# Redesigning a minibinder for a Leptospira TetR regulator

The target was a TetR-family transcriptional regulator from Leptospira.

Target sequence: MAVRDPEDKKERILSSALRLFTERGFAATPMPELAKEAGIGAGTIYRYYKSKEELVNELYRFWKLKFHDALQKGFPKNASAKERFFHLWKALGNFYQEYPESFEFLELHSHSPYLDEESRKVTSETMQHLAAFLEDAKSRGEVRTELGSMELVSLCYGAFVGMVKLAKGGFVKLDKKALLRAGEILWRGIAS

Starting binder sequence: MKPREEISELMSEDTLELFLRVLSKDGDTKEYFKKNGVDPYDADSLSDEDYLFLIRYWKRFSR

Predicted starting complex, target first:
């Protein structure tokens, strides 16, 4: 039976949304333009998503879950803090290398007022796991205690985001070697 | 490969638990959960059909 797959249209909508919400932002991307980009009728898109907010939040939660798993998969929870730090740091780099548009999407839309409570919960779960790692590392005497764990998360993650932005702008070359060197500098700065 | 085994290779157990809770409240995935009686807090009760649904959803944008 040759049945038109509704999941194919949904996937095209989500792919178009990823591209347009990343390139133009949320406000500048109306639903009819998303439908046009997805190759479907302007009215058809409303059968899948009642609003632009519903669409961006579903897309955000999907990619935030992917990001969360990239950090958590194979996390060596019984290893040294240094080993755990570099696992996370390399996972960030690998995620960006594999899904650069998705990473940019997540960063552009994080903390935005149109994100709903369920989207913020996914972000909160990821942040809680990162902070818990640093609290454990501090309790073992492996990480400095001058800053709170959430502040250390922000410091390290912000450095990664900053390097990505510079690389996207053409100011630096961000390859695997450069990323590793940056991680080494950060580790020396937070280690006890 | 059985769907239960495949999903264990695709994501961490921690992510599976979070994934189920998110999908139980999202749009048409919420409807799937209601229609099939999926308990988002009991991964062990999931059928092979449920795991195939999760795997298909997880693999979106895999390129």
């Amino acid at each position: 039976m040759a049945v038109r797959d509704p999941e194919d249209k949904k996937e095209r909508i989500l792919s178009s949304a990823l591209r347009l919400f990343t390139e133009r932002g949320f406000a500048a991307t109306p639903m009819p333009e998303l439908a046009k980009e997805a190759g479907i009728g302007a009215g058809t898109i409303y059968r899948y998503y009642k609003s632009k907010e519903e669409l961006v939040n579903e897309l955000y939660r999907f990619w935030k879950l992917k990001f969360h798993d990239a950090l958590q998969k194979g996390f060596p929870k019984n290893a040294s803090a240094k080993e755990r730090f570099f696992h996370l740091w390399k996972a960030l780099g690998n995620f960006y290398q594999e899904y650069p548009e998705s990473f940019e999407f997540l960063e552009l839309h994080s903390h935005s007022p149109y994100l709903d409570e369920e989207s913020r919960k996914v972000t909160s779960e990821t942040m809680q796991h990162l902070a818990a790692f640093l609290e454990d590392a501090k309790s073992r005497g492996e990480v400095r205690t001058e800053l709170g764990s959430m502040e250390l998360v922000s410091l390290c993650y912000g450095a990664f985001v900053g390097m990505v932005k510079l690389a996207k702008g053409g100011f630096v070359k961000l390859d695997k070697k450069a990323l590793l060197r940056a991680g080494e500098i950060l580790w020396r700065g937070i280690a006890s | 490969m059985k769907p239960r085994e495949e999903i264990s290779e695709l994501m961490s157990e921690d992510t599976l638990e979070l994934f189920l809770r998110v999908l139980s409240k999202d749009g048409d995935t919420k409807e799937y959960f209601k229609k099939n009686g999926v308990d988002p807090y009991d991964a062990d009760s999931l059928s092979d059909e449920d795991y195939l649904f999760l795997i298909r959803y997880w693999k979106r944008f895999s390129r």

Every structure and every effect on binding described here was predicted by computer, not measured.

Trial 1. M11G+F19N changed the binder's Met11, a loop residue grazing target Asp69 and Lys73, and Phe19 in helix 2, which rested on target Leu65. Predicted affinity fell sharply, so the starting sequence remained the working design. The variant could not be placed reliably on the target. Losing a hydrophobic contact and loosening the loop with glycine may both have contributed.

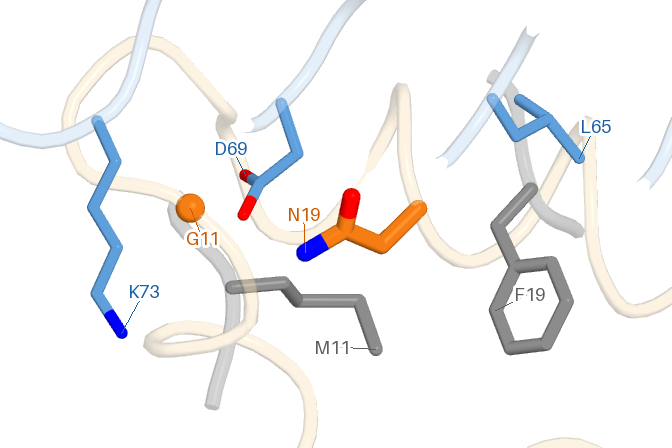
F19N and M11G laid onto the earlier pose, with old side chains gray, new ones orange, and target Leu65, Asp69 and Lys73 blue. Throughout, dashed lines are the polar contacts of just the one model drawn; only those that persist from model to model count as bonds in the text.

Trial 2. L10Y+L18H replaced Leu10 in helix 1, which had a backbone hydrogen bond to target Lys73, and Leu18 in helix 2, which lay against target Leu65, His68 and Glu125. With these replacements, the binder was predicted to bind far worse. Tyr10 lost the backbone bond, while His18 traded target His68 for Val122 and hydrogen-bonded to Glu125. The new polar bond apparently could not make up for the disturbed fit.

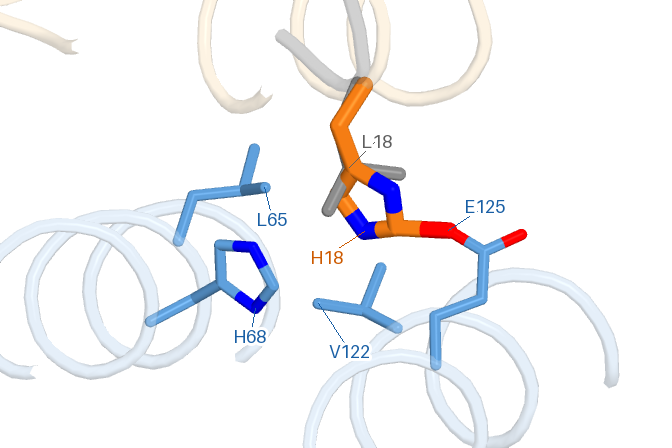
L18H with target Leu65, His68, Val122 and Glu125.

Trial 3. D14S+Y51F+Y57I altered Asp14 in helix 2, which brushed target His68 and His129, and two tyrosines in helix 4. Tyr51 had no lasting contact, while Tyr57 hydrogen-bonded to target Glu58 and leaned on Phe62. Computed affinity stood above that of the working design, and all three replacements were kept. Ser14 hydrogen-bonded to target His68, whereas Ile57 only skimmed Phe62. The serine bond may have helped, but its effect could not be separated from the other changes.

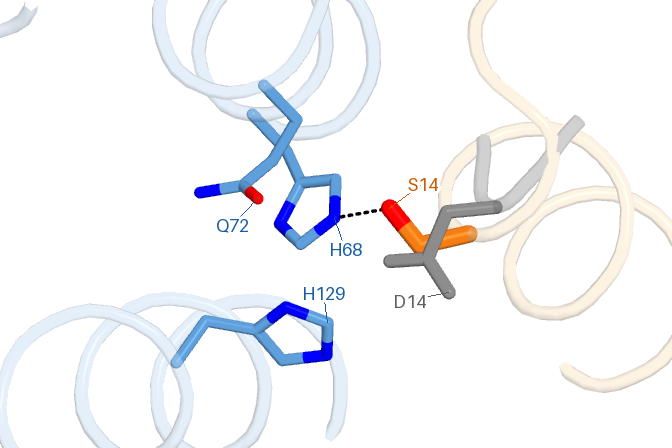
D14S with target His68, Gln72 and His129.

Trial 4. D26Q+S62T changed two binder loop residues. Asp26 formed a salt bridge with target Arg61 but pressed against the like-charged Glu58, and Ser62 grazed target Lys66. The variant performed better in the prediction and became the working design. Gln26 hydrogen-bonded to Arg61 and still lay against Glu58, while Thr62 stayed peripheral. A neutral amide plausibly removed the repulsion while keeping a link to the arginine, though neither replacement was tried alone.

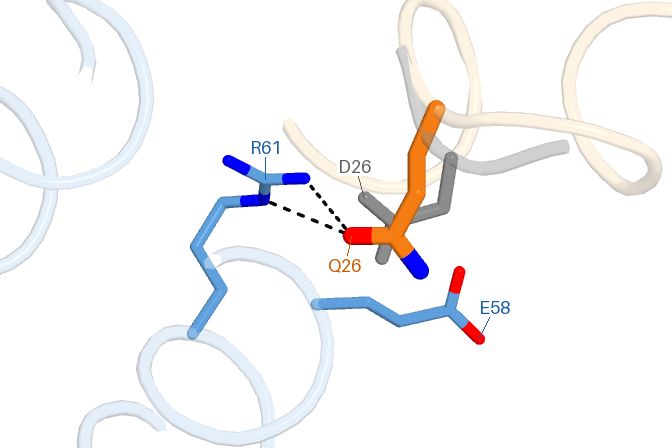
D26Q with target Glu58 and Arg61.

Trial 5. M11E+R60M replaced the lightly engaged Met11 and Arg60, in the binder's closing loop. Arg60 made salt bridges to target Glu7 and Glu58 and touched Lys10, Glu11, Leu14 and Phe62. I read the prediction as a large loss in affinity. No dependable binding pose emerged. Methionine cannot form those salt bridges, which is a likely cause, although the new charge at position 11 may also have mattered.

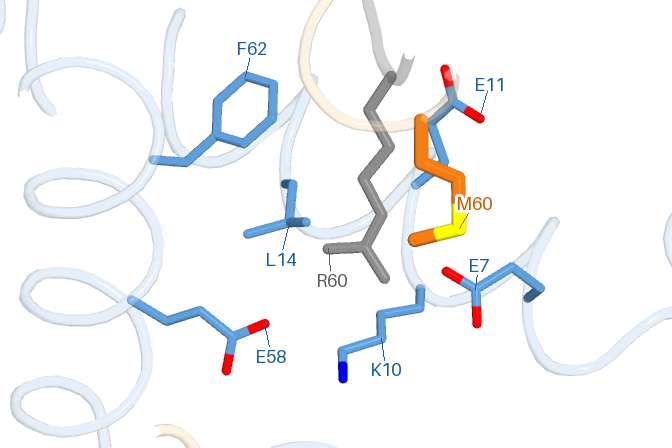
R60M laid onto the earlier pose, with target Glu7, Lys10, Glu11, Leu14, Glu58 and Phe62.

Trial 6. S14D+A43P+I57Y changed Ser14, bonded to target His68, Ala43, in a loop with no steady contact, and Ile57, which skimmed target Phe62. Predicted affinity was left about as it was, and the working design was retained. Asp14 now hydrogen-bonded to target His68 and His129, and Tyr57 recovered its contacts with Glu58 and Phe62. Since two replacements from trial 3 were undone at no apparent cost, the contacts do not explain that earlier gain.

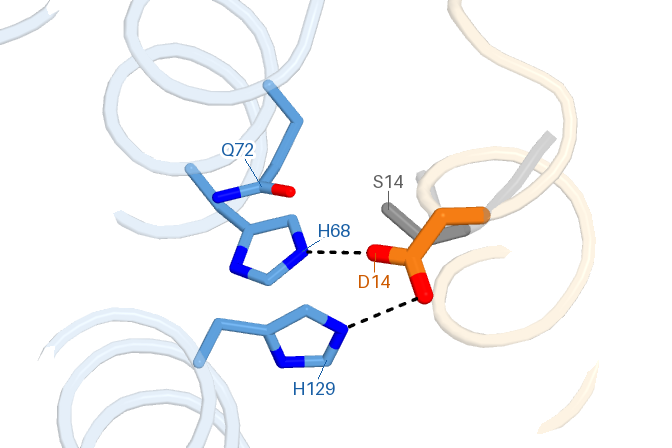
S14D with target His68, Gln72 and His129.

Trial 7. S14E+Q26E put acids in place of Ser14 and Gln26, which hydrogen-bonded to target His68 and Arg61, respectively. With both changes, the binder was expected to bind worse. Glu14 kept the His68 bond but sat near target Glu125, and Glu26 made a salt bridge to Arg61 but sat near target Glu58. Repulsion at either site probably outweighed the salt bridge.

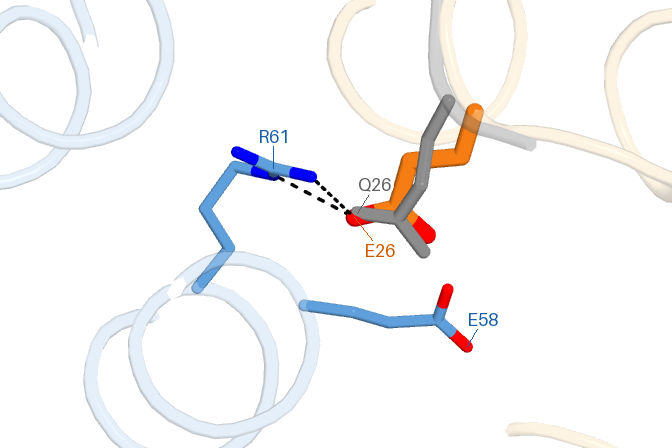
Q26E with target Glu58 and Arg61.

Trial 8. S12E+T15N+Q26T changed loop residue Ser12 and helix 2 residue Thr15, both hydrogen-bonded to target Asp69, along with Gln26, the partner of target Arg61. Modelled affinity stood far below that of the working design. Glu12 lost the side-chain bond to Asp69 and reached the backbone of target Gly74. Asn15 bonded to target Asp69 and His68, binder Ser14 lost its His68 bond, and Thr26 kept glutamine's contacts. Disruption around Asp69 seems the likeliest explanation, though binder Lys25 also lost its salt bridge to target Glu118.

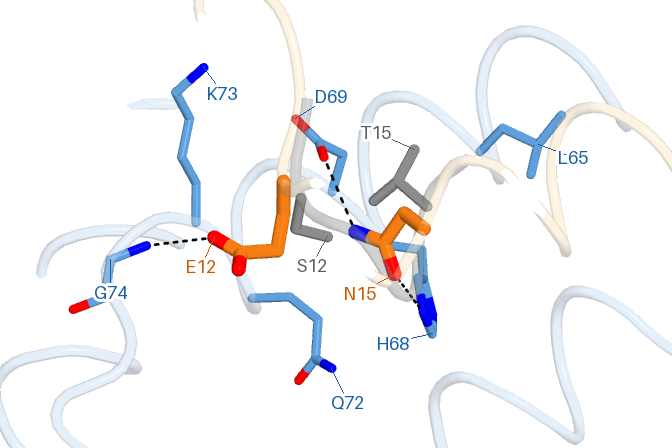
S12E and T15N with target Leu65, His68, Asp69, Gln72, Lys73 and Gly74.

Trial 9. E31D+I57L+F61H altered Glu31 in helix 3, which had no steady contact, Ile57, at the edge of target Phe62, and Phe61. This last residue, in the closing loop, nestled among target Leu14, Ser15, Leu59, Phe62 and Trp63. The variant performed far worse than the working design in the prediction. Asp31 and Leu57 added no contacts, while His61 lost Ser15, Leu59 and a backbone bond to target Glu11. A smaller, more polar ring probably suited this largely hydrophobic pocket poorly.

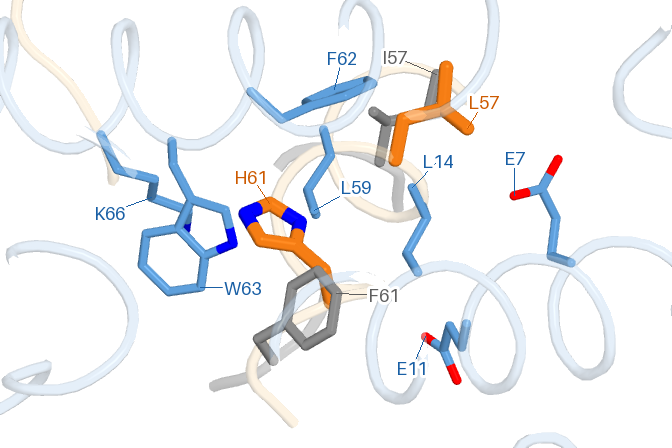
F61H and I57L with target Glu7, Glu11, Leu14, Leu59, Phe62, Trp63 and Lys66.

Trial 10. Q26Y+R60H+F61M replaced Gln26, beside target Glu58 and Arg61, together with the salt-bridging Arg60 and the pocket-filling Phe61. My reading of the prediction was a steep drop in affinity. Tyr26 lay against target Arg61 and Glu118, His60 touched only Glu11, and Met61 rested on Phe62 and Leu65. Giving up both salt bridges and most of the pocket was probably too much for any new packing to offset.

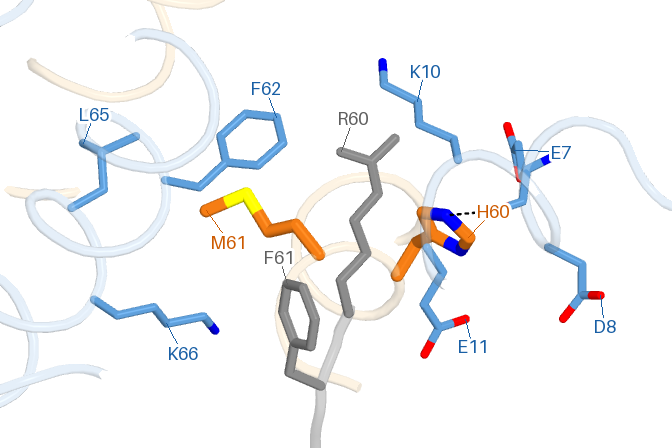
R60H and F61M with target Glu7, Asp8, Lys10, Glu11, Phe62, Leu65 and Lys66.

Trial 11. M11W+F61E changed Met11, at the fringe of target Asp69 and Lys73, and Phe61 in its pocket. The pair greatly weakened predicted affinity. The binder's position became uncertain, leaving no contacts to interpret. Burying a carboxylate among hydrophobic side chains is generally costly, though the bulky tryptophan may have shared the blame.

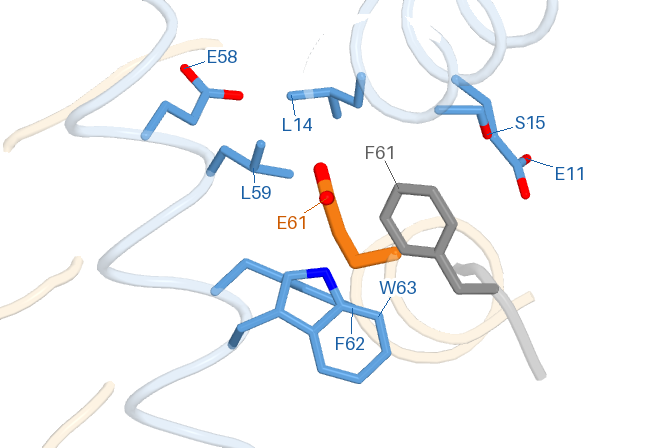
F61E laid onto the earlier pose, with target Glu11, Leu14, Ser15, Glu58, Leu59, Phe62 and Trp63.

Trial 12. S12V+S14E+Q26E replaced the binder's hydrogen-bond partners for target Asp69, His68 and Arg61, in that order. With these changes, the binder was predicted to bind far worse. Val12 kept the backbone bond to Asp69 but had no hydroxyl for the second bond. Glu14 merely brushed target His129, and Glu26 again sat near Glu58. Only S12V separated this variant from the milder loss in trial 7, which suggests that the serine hydroxyl mattered.

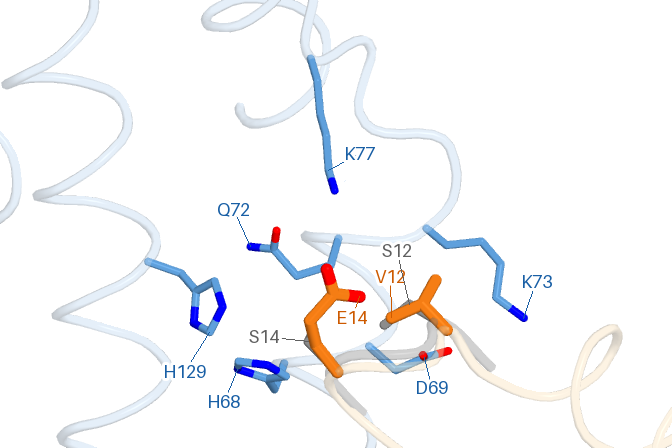
S12V and S14E with target His68, Asp69, Gln72, Lys73, Lys77 and His129.

Trial 13. S12T+T15L+Q26R changed both binder side chains bonded to target Asp69, plus Gln26 next to target Arg61. Computed affinity ended far below that of the working design. No trustworthy pose was found. Leucine's side chain cannot hydrogen-bond, and arginine would bring a positive charge toward Arg61, so either could have contributed.

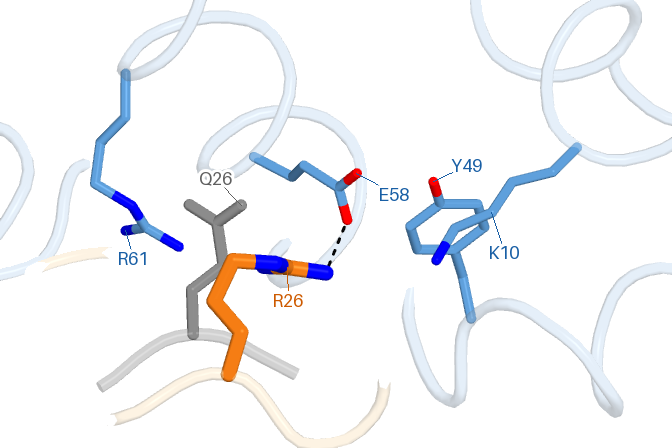
Q26R with target Lys10, Tyr49, Glu58 and Arg61.

Trial 14. F19L+R21G+I57V shrank Phe19, which rested on target Leu65, Arg21 in helix 2, which grazed target Glu125, and Ile57 beside target Phe62. The variant was predicted to perform far worse than the working design. Leu19 scarcely reached Leu65, Gly21 and Val57 made only glancing contacts, and binder Val22 moved from target Leu65 to Glu118 and Val122. Thinner packing around Leu65 and a helix-weakening glycine are both plausible causes.

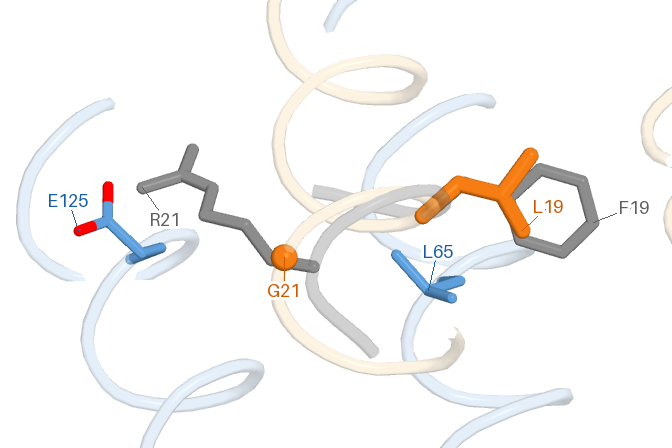
F19L and R21G with target Leu65 and Glu125.

Trial 15. S8K+F61H changed Ser8 in helix 1, which had no lasting contact, and the pocket residue Phe61. I took the prediction to mean a large loss in affinity. Lys8 found no steady partner, and His61 again kept target Leu14, Phe62 and Trp63 while losing Ser15 and Leu59. Seeing the pattern of trial 9 with a different companion replacement strengthened the case against histidine here.

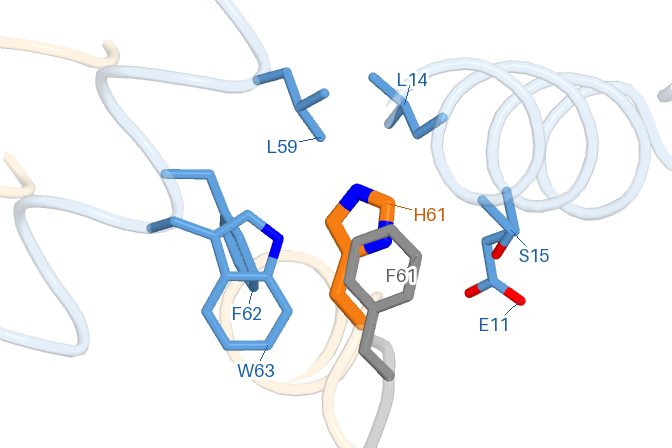
F61H with target Glu11, Leu14, Ser15, Leu59, Phe62 and Trp63.

Trial 16. S12N+I57M replaced Ser12, doubly bonded to target Asp69, and Ile57, which skimmed target Phe62. This weakened predicted affinity. Asn12 kept the backbone bond to Asp69, but its side chain bonded to the backbone of target Gln72 instead, while Met57 stayed marginal. That new bond was probably a poor substitute for one to a charged carboxylate.

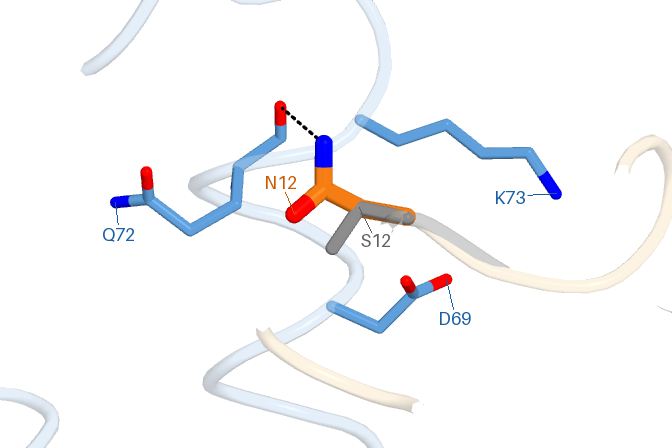
S12N with target Asp69, Gln72 and Lys73.

Trial 17. S14N+L18F+F61V changed Ser14, bonded to target His68, Leu18, against target Leu65, His68 and Glu125, and Phe61 in the pocket. With all three made, the binder was expected to bind far worse. Asn14 kept the hydrogen bond, and Phe18 exchanged target His68 for Val122. Val61 touched target Phe62, Trp63 and Lys66 but missed Leu14, Ser15 and Leu59. Valine was probably too short to fill the pocket, although the larger Phe18 may also have hurt.

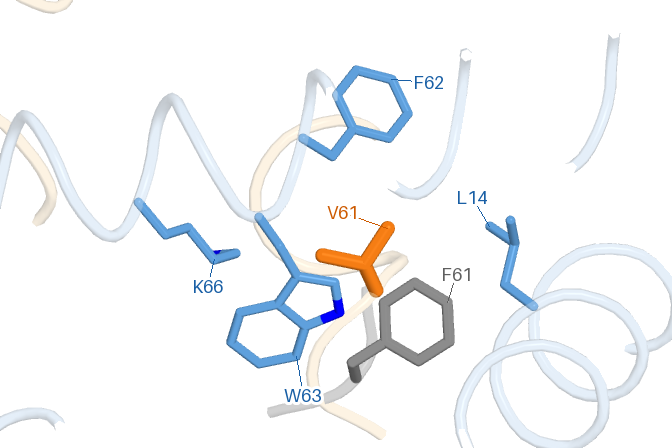
F61V with the old binder laid onto the new pose, showing target Leu14, Phe62, Trp63 and Lys66.

The best design overall came from trial 4 and carried D14S+D26Q+Y51F+Y57I+S62T. It was predicted to bind far better than the starting design, with a confidently modelled interface.

Final binder sequence: MKPREEISELMSESTLELFLRVLSKQGDTKEYFKKNGVDPYDADSLSDEDFLFLIRIWKRFTR

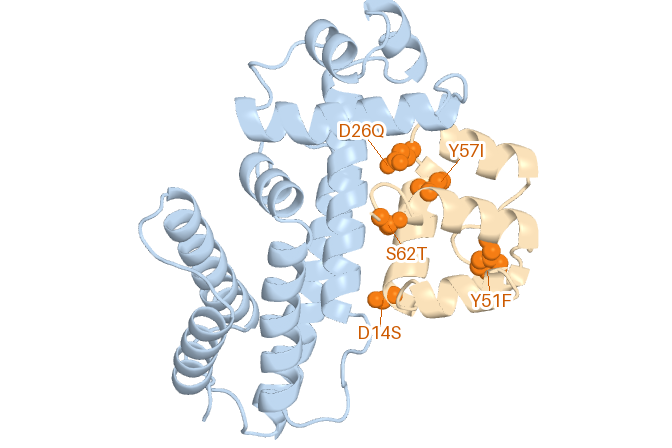
The final complex, with the target pale blue, the binder pale orange and side chains that differ from the start shown as orange spheres.

Because replacements always came in groups, the lessons for individual positions are inferences. The predictions favor a large hydrophobic ring at binder position 61, where phenylalanine filled the pocket formed by target Leu14, Ser15, Leu59, Phe62 and Trp63. Next to it they favor Arg60, long and positively charged, reaching target Glu7 and Glu58. Binder Leu18, Phe19, Val22 and the untested Trp58 supplied hydrophobic cover for target Leu65.

The polar part of the site appears to want small hydroxyl side chains at binder positions 12 and 15 for target Asp69, and a neutral glutamine at 26, where target Glu58 and Arg61 present opposite charges. Binder positions 14 and 57 seemed more forgiving, with serine and isoleucine faring about as well as aspartate and tyrosine. The predictions argue against smaller or polar residues at 61, losing the charge at 60, thinning the packing around target Leu65, giving up hydrogen bonds to target Asp69, and placing an acid against target Glu58.